Side-chain swaps in a minibinder against a CGGC domain protein

The target is a CGGC domain-containing protein from Desulfatibacillum.

Target sequence: MEKIGIIRCEKNETTCPLVGCIKPIAGKAQAYKDYEDPQLMGVFTCRCPGDNVVELAGIMKKKGIEFIHFPTCLFSTKTEDGWASEPGGFCGKLPELMKAVHEATGLPVVAGTGHLPKGHIVEVVK

Starting binder, the first template: GDDDDDDLYQVFFFVYNPKGKVLMAFSFRASKDDVKESARERLQNFAKNSKDDDDMREALSEIADGATITVEVFDSDGDIVATYEFDLSS

Predicted structure:
Amino acid sequence: MEKIGIIRCEKNETTCPLVGCIKPIAGKAQAYKDYEDPQLMGVFTCRCPGDNVVELAGIMKKKGIEFIHFPTCLFSTKTEDGWASEPGGFCGKLPELMKAVHEATGLPVVAGTGHLPKGHIVEVVK
Amino acid sequence: GDDDDDDLYQVFFFVYNPKGKVLMAFSFRASKDDVKESARERLQNFAKNSKDDDDMREALSEIADGATITVEVFDSDGDIVATYEFDLSS
Repeated sequence: MEKIGIIRCEKNETTCPLVGCIKPIAGKAQAYKDYEDPQLMGVFTCRCPGDNVVELAGIMKKKGIEFIHFPTCLFSTKTEDGWASEPGGFCGKLPELMKAVHEATGLPVVAGTGHLPKGHIVEVVK
Repeated sequence: GDDDDDDLYQVFFFVYNPKGKVLMAFSFRASKDDVKESARERLQNFAKNSKDDDDMREALSEIADGATITVEVFDSDGDIVATYEFDLSS
């Protein structure tokens, strides 16, 4: 059983309750396809530009979270043709945040949740 | 460093359908006294602001007959200091 946490961005926290990020967990789809039995253990909000992200990662580790995901919308955007990696998402610091979280916890950090762009290869920092 | 004077805590919410399936999750800084009302208001706003989202419409249909909300309240050290459970249709 994989214990999963999500660090979402404050920029859409009042408009998005992460339905698209959560729905594929039960189906072992999208960024979760290689897990045996993924369980969502927590969701926390990064406050831009991300000064709190290491503290959040520490909380997640204390909860027993084993894999930390950042939502797809941080690096992709919804278009008329579906989700696309061009011109990117609404987080310009995602690689830095992922590295900081991994260095602080030793945990694998995954770029993606649901709605992955077609053909997208999920990036993992481990 | 971390002071008990803070009126706001990091609060985490899971929303479950009647079968126990988690459909939504969100977190906010909130006072302990406002947790239930804040959860109701935020769900109403999500529903209002996301009517054209197919995933959101499906999730709302799964909780139309009721939802359970669980809440965890964290202090500044990351420890859980309170938990709550309540139903939206009750």

Nothing here is measured: the structures are computed, and changes in binding reflect how a prediction model rates each variant's interface.

Round 1 swaps A25E/F26Y/F28M/F74H into the binder. On strand 2, A25 shares a backbone hydrogen bond with target P17 and rests against V43, while F26 and F28 make little contact. On strand 3, F74 covers target F44, I59 and K63. Predicted affinity falls sharply. The model cannot place the variant reliably, but a glutamate beside nonpolar V43 is a plausible liability.

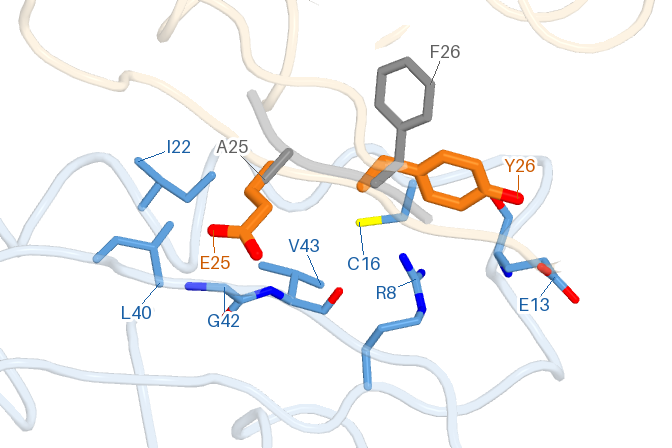
A25E/F26Y laid onto the template's pose near target E13, C16 and V43, with old side chains gray, new ones orange and target residues blue. In every panel, a dashed line is a polar contact in that particular model; only those that persist from model to model count as bonds in the text.

Round 2 tries D2P/S50H/S76K. Loop residues D2 and S76 have no lasting target contact, whereas S50, on helix 2, hydrogen-bonds to the backbone of target T15. The variant is predicted to bind worse. Its position is uncertain, though histidine may be poorly shaped to replace serine's bond.

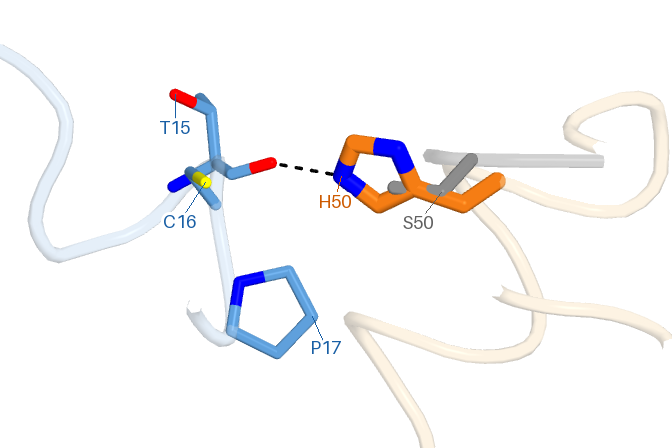
S50H beside target T15, C16 and P17.

Round 3 makes F46I/A59E/D79K. F46, on helix 2, lies along the target loop from T14 to P17. A59, on helix 3, touches target V19, and loop residue D79 forms a salt bridge with target K62. The result is a large predicted loss, with no dependable pose. Charge against a valine and one lysine facing another could both contribute.

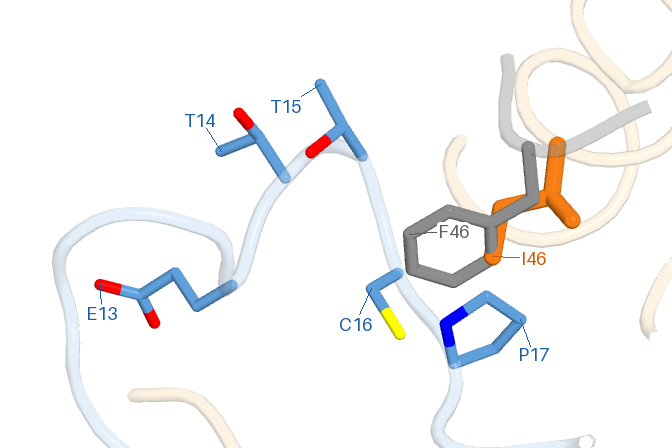
F46I laid onto the template's pose along target E13 to P17.

Round 4 brings Q10M/A25Y/F46L. Q10, on strand 1, leans on target F44, A25 meets target P17 and V43, and F46 covers the P17 loop. The modelled interface deteriorates greatly. No contacts can be trusted, but tyrosine may be too bulky where the two backbones approach closely.

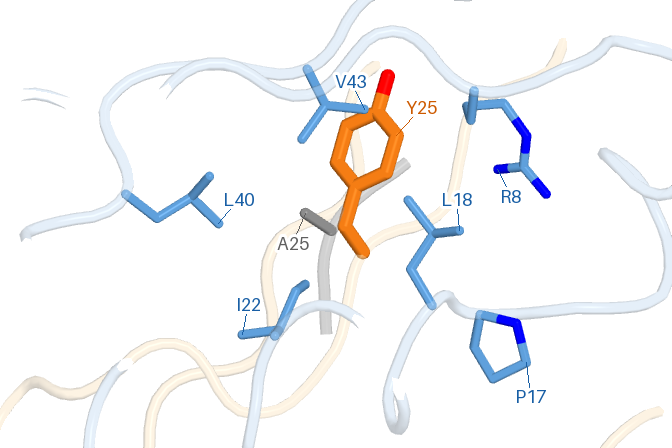
A25Y among target P17, L18, I22 and V43.

Round 5 tests M24S/F26Y/F46L. All three old residues reach target P17, with M24, on strand 2, and F46 packing against it and F26 only grazing it. Predicted binding is much weaker, and the binder's placement is unresolved. Serine may leave the proline with too little nonpolar cover, although no swap is isolated.

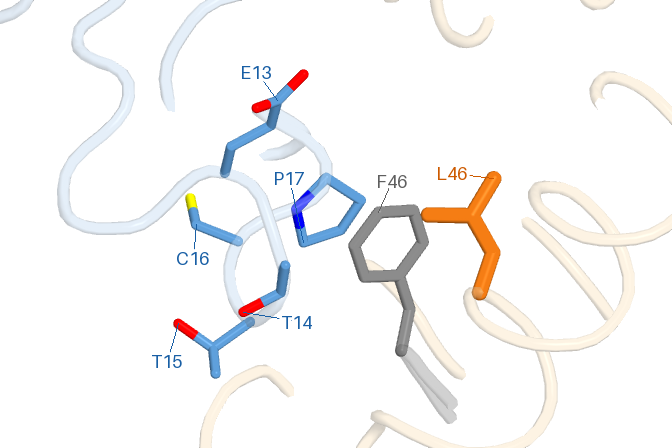
F46L beside target E13 to P17.

Round 6 combines Q10V/L23I/S27L/G78F. Q10 touches target F44, and S27, on strand 2, hydrogen-bonds to target T45 and the backbone of V43. L23 and G78 lie at the fringe of the interface. Predicted affinity drops steeply, and no clear pose emerges. Leucine cannot make serine's side-chain hydrogen bonds, which may be part of the cost.

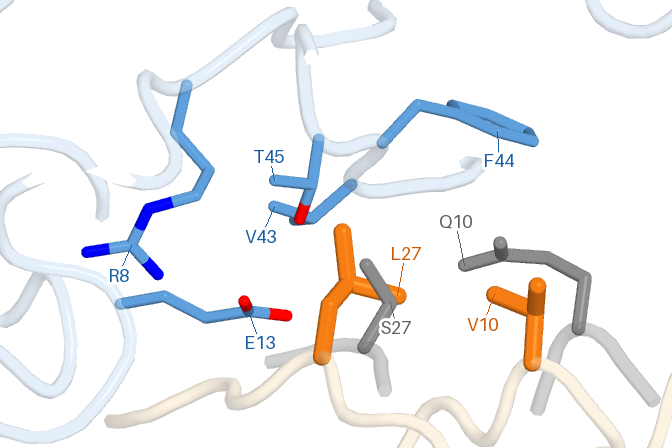
S27L/Q10V near target V43, F44 and T45.

Round 7 introduces F14W/S27D/E72R. F14, on strand 1, sits against target L40 and M41, S27 bonds to target V43 and T45, and E72, on strand 3, pairs with target K63. A predicted loss follows. The arrangement is uncertain, but arginine would be expected to turn attraction to K63 into repulsion.

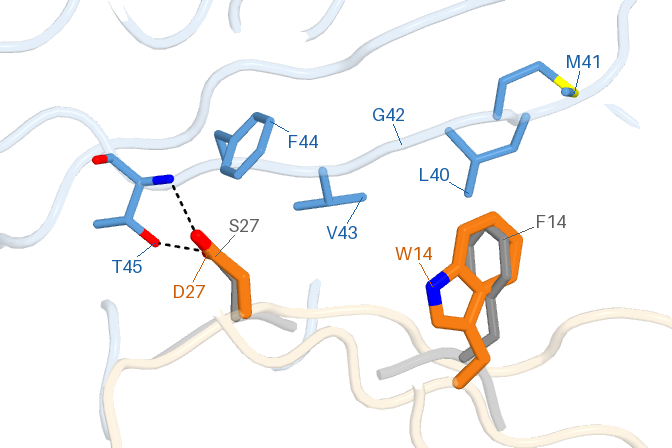
S27D/F14W along target L40 to T45.

Round 8 applies V22T/L23F/M24L/S27I to strand 2 and the loop before it. V22 and L23 skim target I22, M24 contacts target P17, and S27 bonds to target V43 and T45. This variant is predicted to bind far worse, with no reliable placement. As in round 6, losing the hydroxyl at position 27 is one candidate cause.

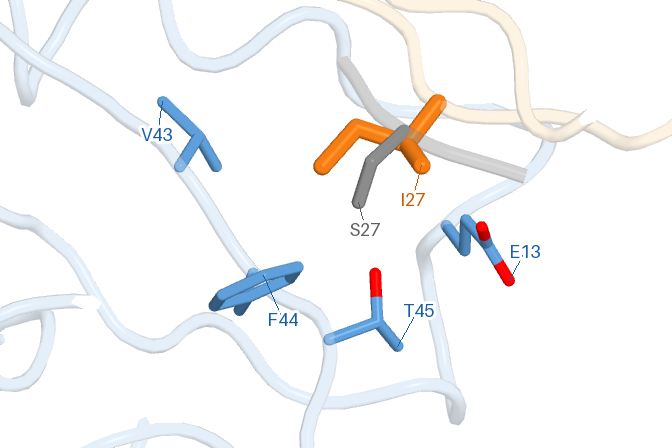
S27I near target E13, V43, F44 and T45.

Round 9 makes F28M/D55V/M56F/E72R. On helix 3, D55 forms a salt bridge with target K23 and a hydrogen bond with H115, while M56 touches target P17. F28 grazes target E13, and E72 pairs with target K63. The modelled interface deteriorates severely. No pose is trustworthy, but removing the acidic partners of two lysines is a likely burden.

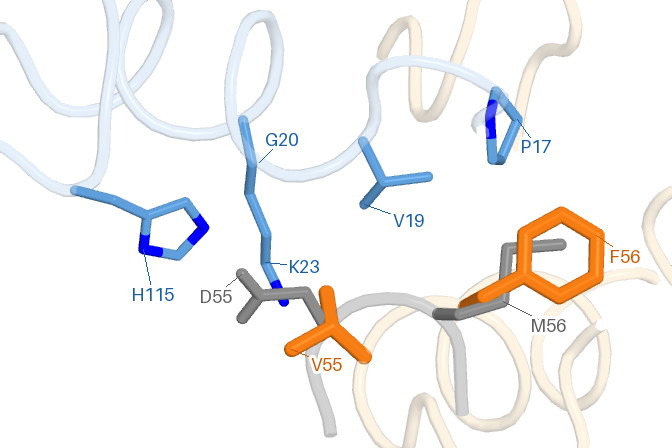
D55V/M56F near target P17, V19, K23 and H115.

Round 10 tries D5L/F46V/V71I. D5, on helix 1, and V71, on strand 3, make no sustained target contact, while F46 spans target T14 to P17. Predicted affinity rises greatly, and all three swaps enter the template.

V46 touches only target P17, and L5 and I71 stay off the interface. Elsewhere, binder Q10 gains target L56, F14 gains G42, and V22 gains I22. The smaller valine may let the binder settle more closely, although the other swaps could help through the fold. Isoleucine and leucine at position 46 came with other interface changes, so those losses do not show that the ring is needed.

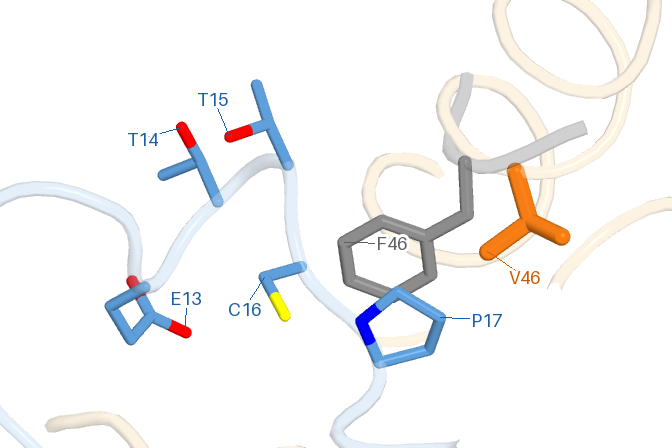
F46V beside target E13 to P17.

Round 11 puts F14S/D55N/E58S on this new template. F14 now covers target L40 to V43. On helix 3, D55 meets target V19 and H115, and E58 forms a salt bridge with target K23. The predicted loss is large. S14 and S58 lose steady contact, and N55 keeps V19 but not the bond to H115. Lost packing and lost polar partners probably share the blame.

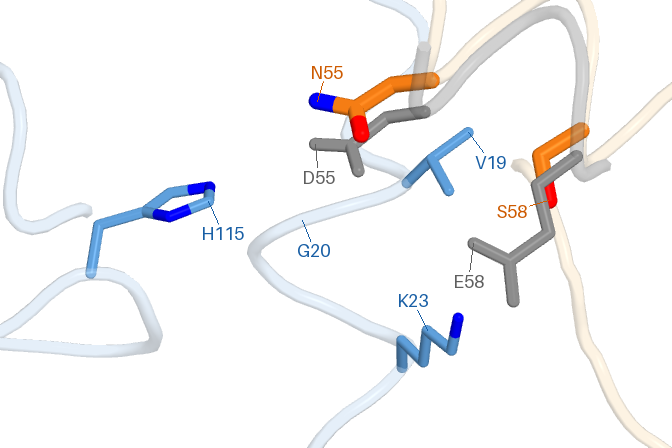
D55N/E58S near target V19, G20, K23 and H115.

Round 12 tests R42E/N45S/D79G. On helix 2, R42 pairs with target E13 and touches T14, whose backbone hydrogen-bonds to binder N45. D79 pairs with target K62. Predicted binding is far weaker, with no settled pose. Setting a glutamate opposite E13 while removing the partner of K62 plausibly spoils the charge match.

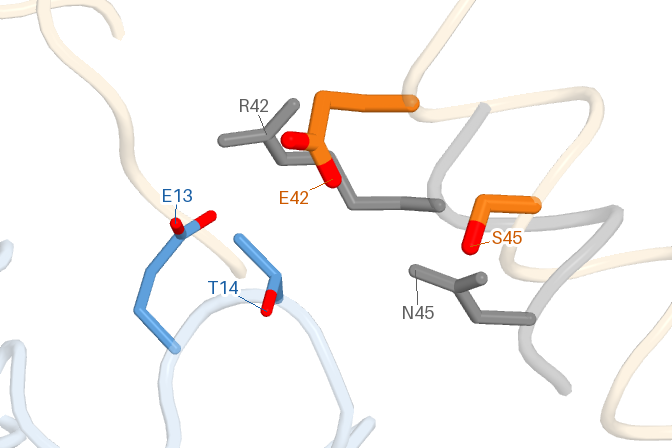
R42E/N45S laid onto the template's pose beside target E13 and T14.

Round 13 brings V22G/F26L/R42L/F74Y. V22 touches target I22, F26 now lies against target E13, T14, C16 and P17, R42 pairs with E13, and F74 covers target F44, I59 and K63. Predicted affinity falls a long way. The new contacts are unknown, but smaller side chains at 22 and 26 and an uncharged one at 42 could all loosen the fit.

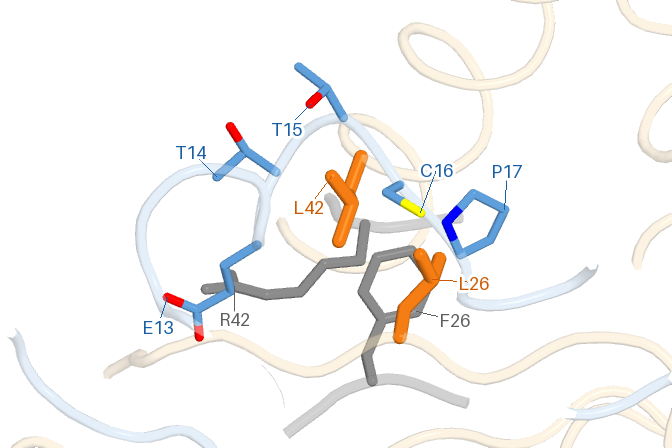
F26L/R42L along target E13 to P17.

Round 14 makes F14L/E58D/S76A. F14 spans target L40 to V43, E58 pairs with target K23, and S76 brushes target E55. The variant is predicted to bind much worse. L14 hardly reaches L40, D58 hardly reaches K23, and A76 stays marginal. Keeping the chemical class seems insufficient when the side chains are shorter.

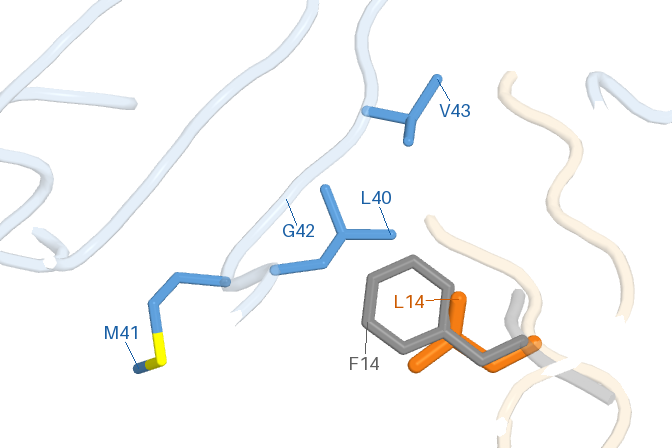
F14L beside target L40, M41, G42 and V43.

Round 15 combines F14L/L23E/E58L. F14 and E58 have those same partners, and L23 skims target P17, V19 and I22. The modelled interface deteriorates markedly. L14 again only grazes L40, L58 cannot form the salt bridge, and E23 remains peripheral. Binder F12 picks up target M41 and V43 but gives up F44, apparently a poor exchange. Positions 14 and 58 change together in rounds 11, 14 and 15, so their costs cannot be separated.

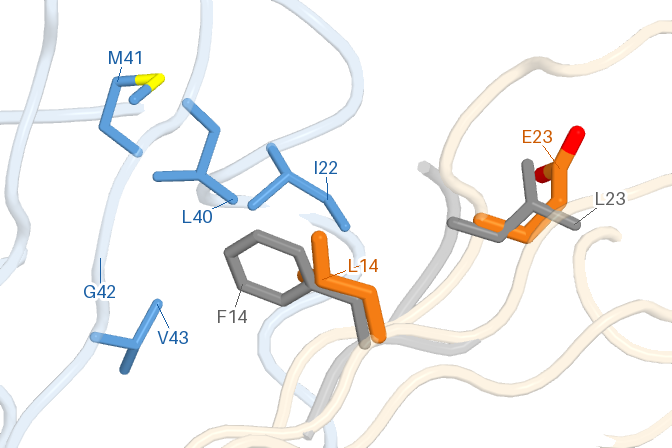
F14L/L23E near target I22 and L40 to V43.

Round 16 introduces F12L/F28T/E72Q. F12, on strand 1, contacts target G42, F44 and K63, F28 makes little contact, and E72 pairs with K63. Predicted binding is weaker. L12 meets target G42 and V43 only, T28 stays marginal, and Q72 holds K63 by a hydrogen bond. Losing the aromatic contact with F44 and the charge pairing may both matter.

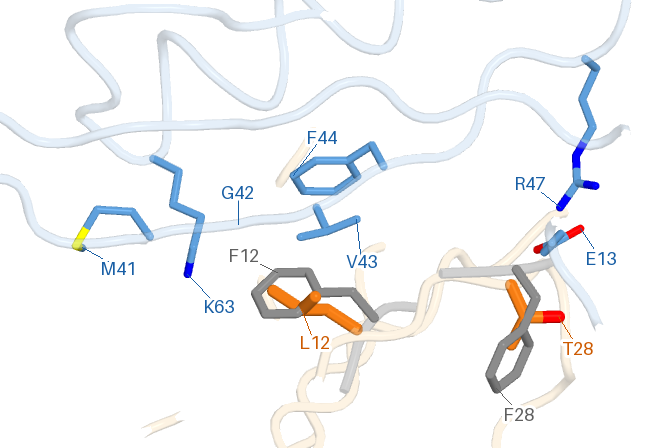
F12L/F28T near target G42, V43, F44, R47 and K63.

Round 17 tries E58R/E72V/G78A/D79A. The three acids pair with target K23, K63 and K62 respectively, and G78 lightly touches target I59 and K62. The outcome is a heavy predicted loss, and the model finds no convincing placement. Stripping three lysines of their partners is the simplest interpretation.

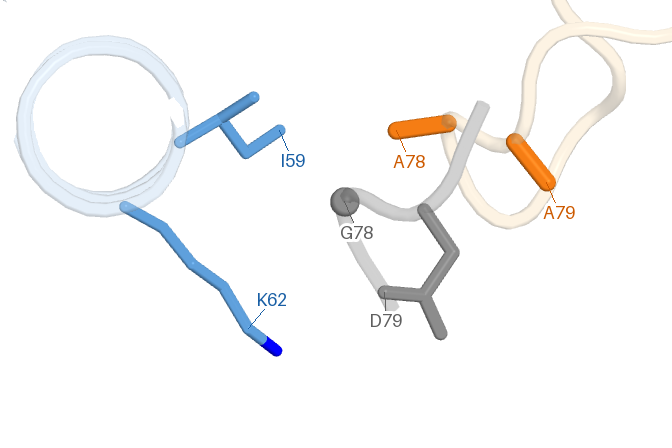
G78A/D79A beside target I59 and K62.

Round 18 tests F12I/S27H/F28R/N49S. F12 contacts target G42, F44 and K63, while S27 lies against target V43 and F44 and bonds to T45. F28 and helix 2 residue N49 are peripheral. Predicted affinity falls. I12 keeps only F44, H27 still bonds to T45, and R28 and S49 add little. Binder Q10 also loses target F44 and L56, so thinner packing by strand 1 may be responsible.

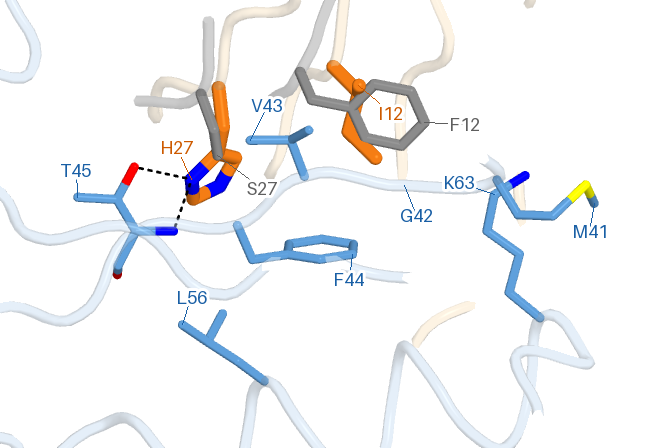
S27H/F12I near target M41 to T45, L56 and K63.

Round 19 makes Q10E/S50N/D75R/S76K. Q10 rests on target F44, L56 and I59. In this template S50 and loop residue D75 have no lasting contact, and S76 brushes target E55. The modelled interface improves, and all four swaps are kept.

N50 hydrogen-bonds to the backbone of target T15 and touches P17, and binder N49 now rests on T15. K76 lies against E55, while R75 just reaches I59. E10 preserves the old packing despite sitting near the like charge of E55. The added hold on the loop and a positive charge beside E55 may explain the gain, but neither is tested alone.

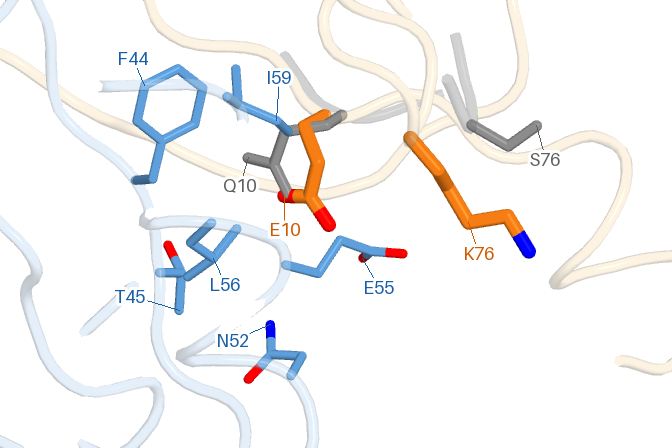
Q10E/S76K near target F44, E55, L56 and I59.

The best design overall carries D5L/Q10E/F46V/S50N/V71I/D75R/S76K and is predicted to bind far better than the start, with a confidently modelled interface.

Final sequence: GDDDLDDLYEVFFFVYNPKGKVLMAFSFRASKDDVKESARERLQNVAKNNKDDDDMREALSEIADGATITIEVFRKDGDIVATYEFDLSS

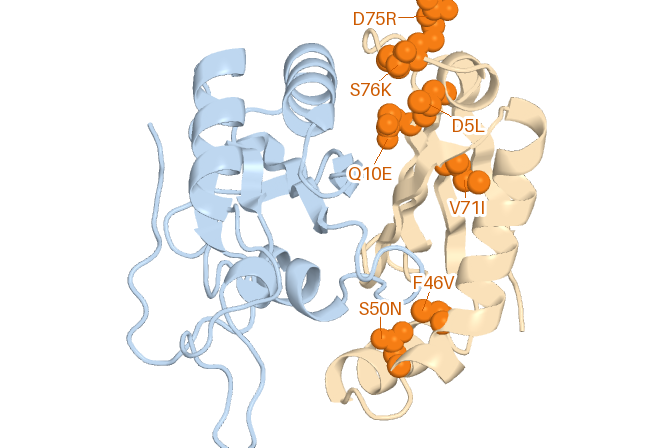
The final complex, with the target pale blue, the binder pale orange and side chains that differ from the start as orange spheres.

The predictions favor a binder with a nonpolar center and matched charges around it, though every lesson comes from grouped swaps. Phenylalanines at binder positions 12, 14 and 74 cover the target from L40 to F44, along with I59 and K63. Around the target's P17 loop, the favored set is methionine at 24, a small alanine at 25, phenylalanine at 26, a compact valine at 46 and a hydrogen-bonding asparagine at 50. Serine at 27 supplies a polar partner for target T45.

At the rim, the predictions favor acids at binder positions 55 and 58 for target K23, at 72 for K63 and at 79 for K62. They also favor arginine at 42 for target E13, and possibly lysine at 76 near target E55. The changes to avoid are those that accompany predicted losses: smaller side chains at 12 or 14, bulk or charge at 25, aliphatic residues at 27, and shortening, neutralizing or reversing the salt-bridge partners.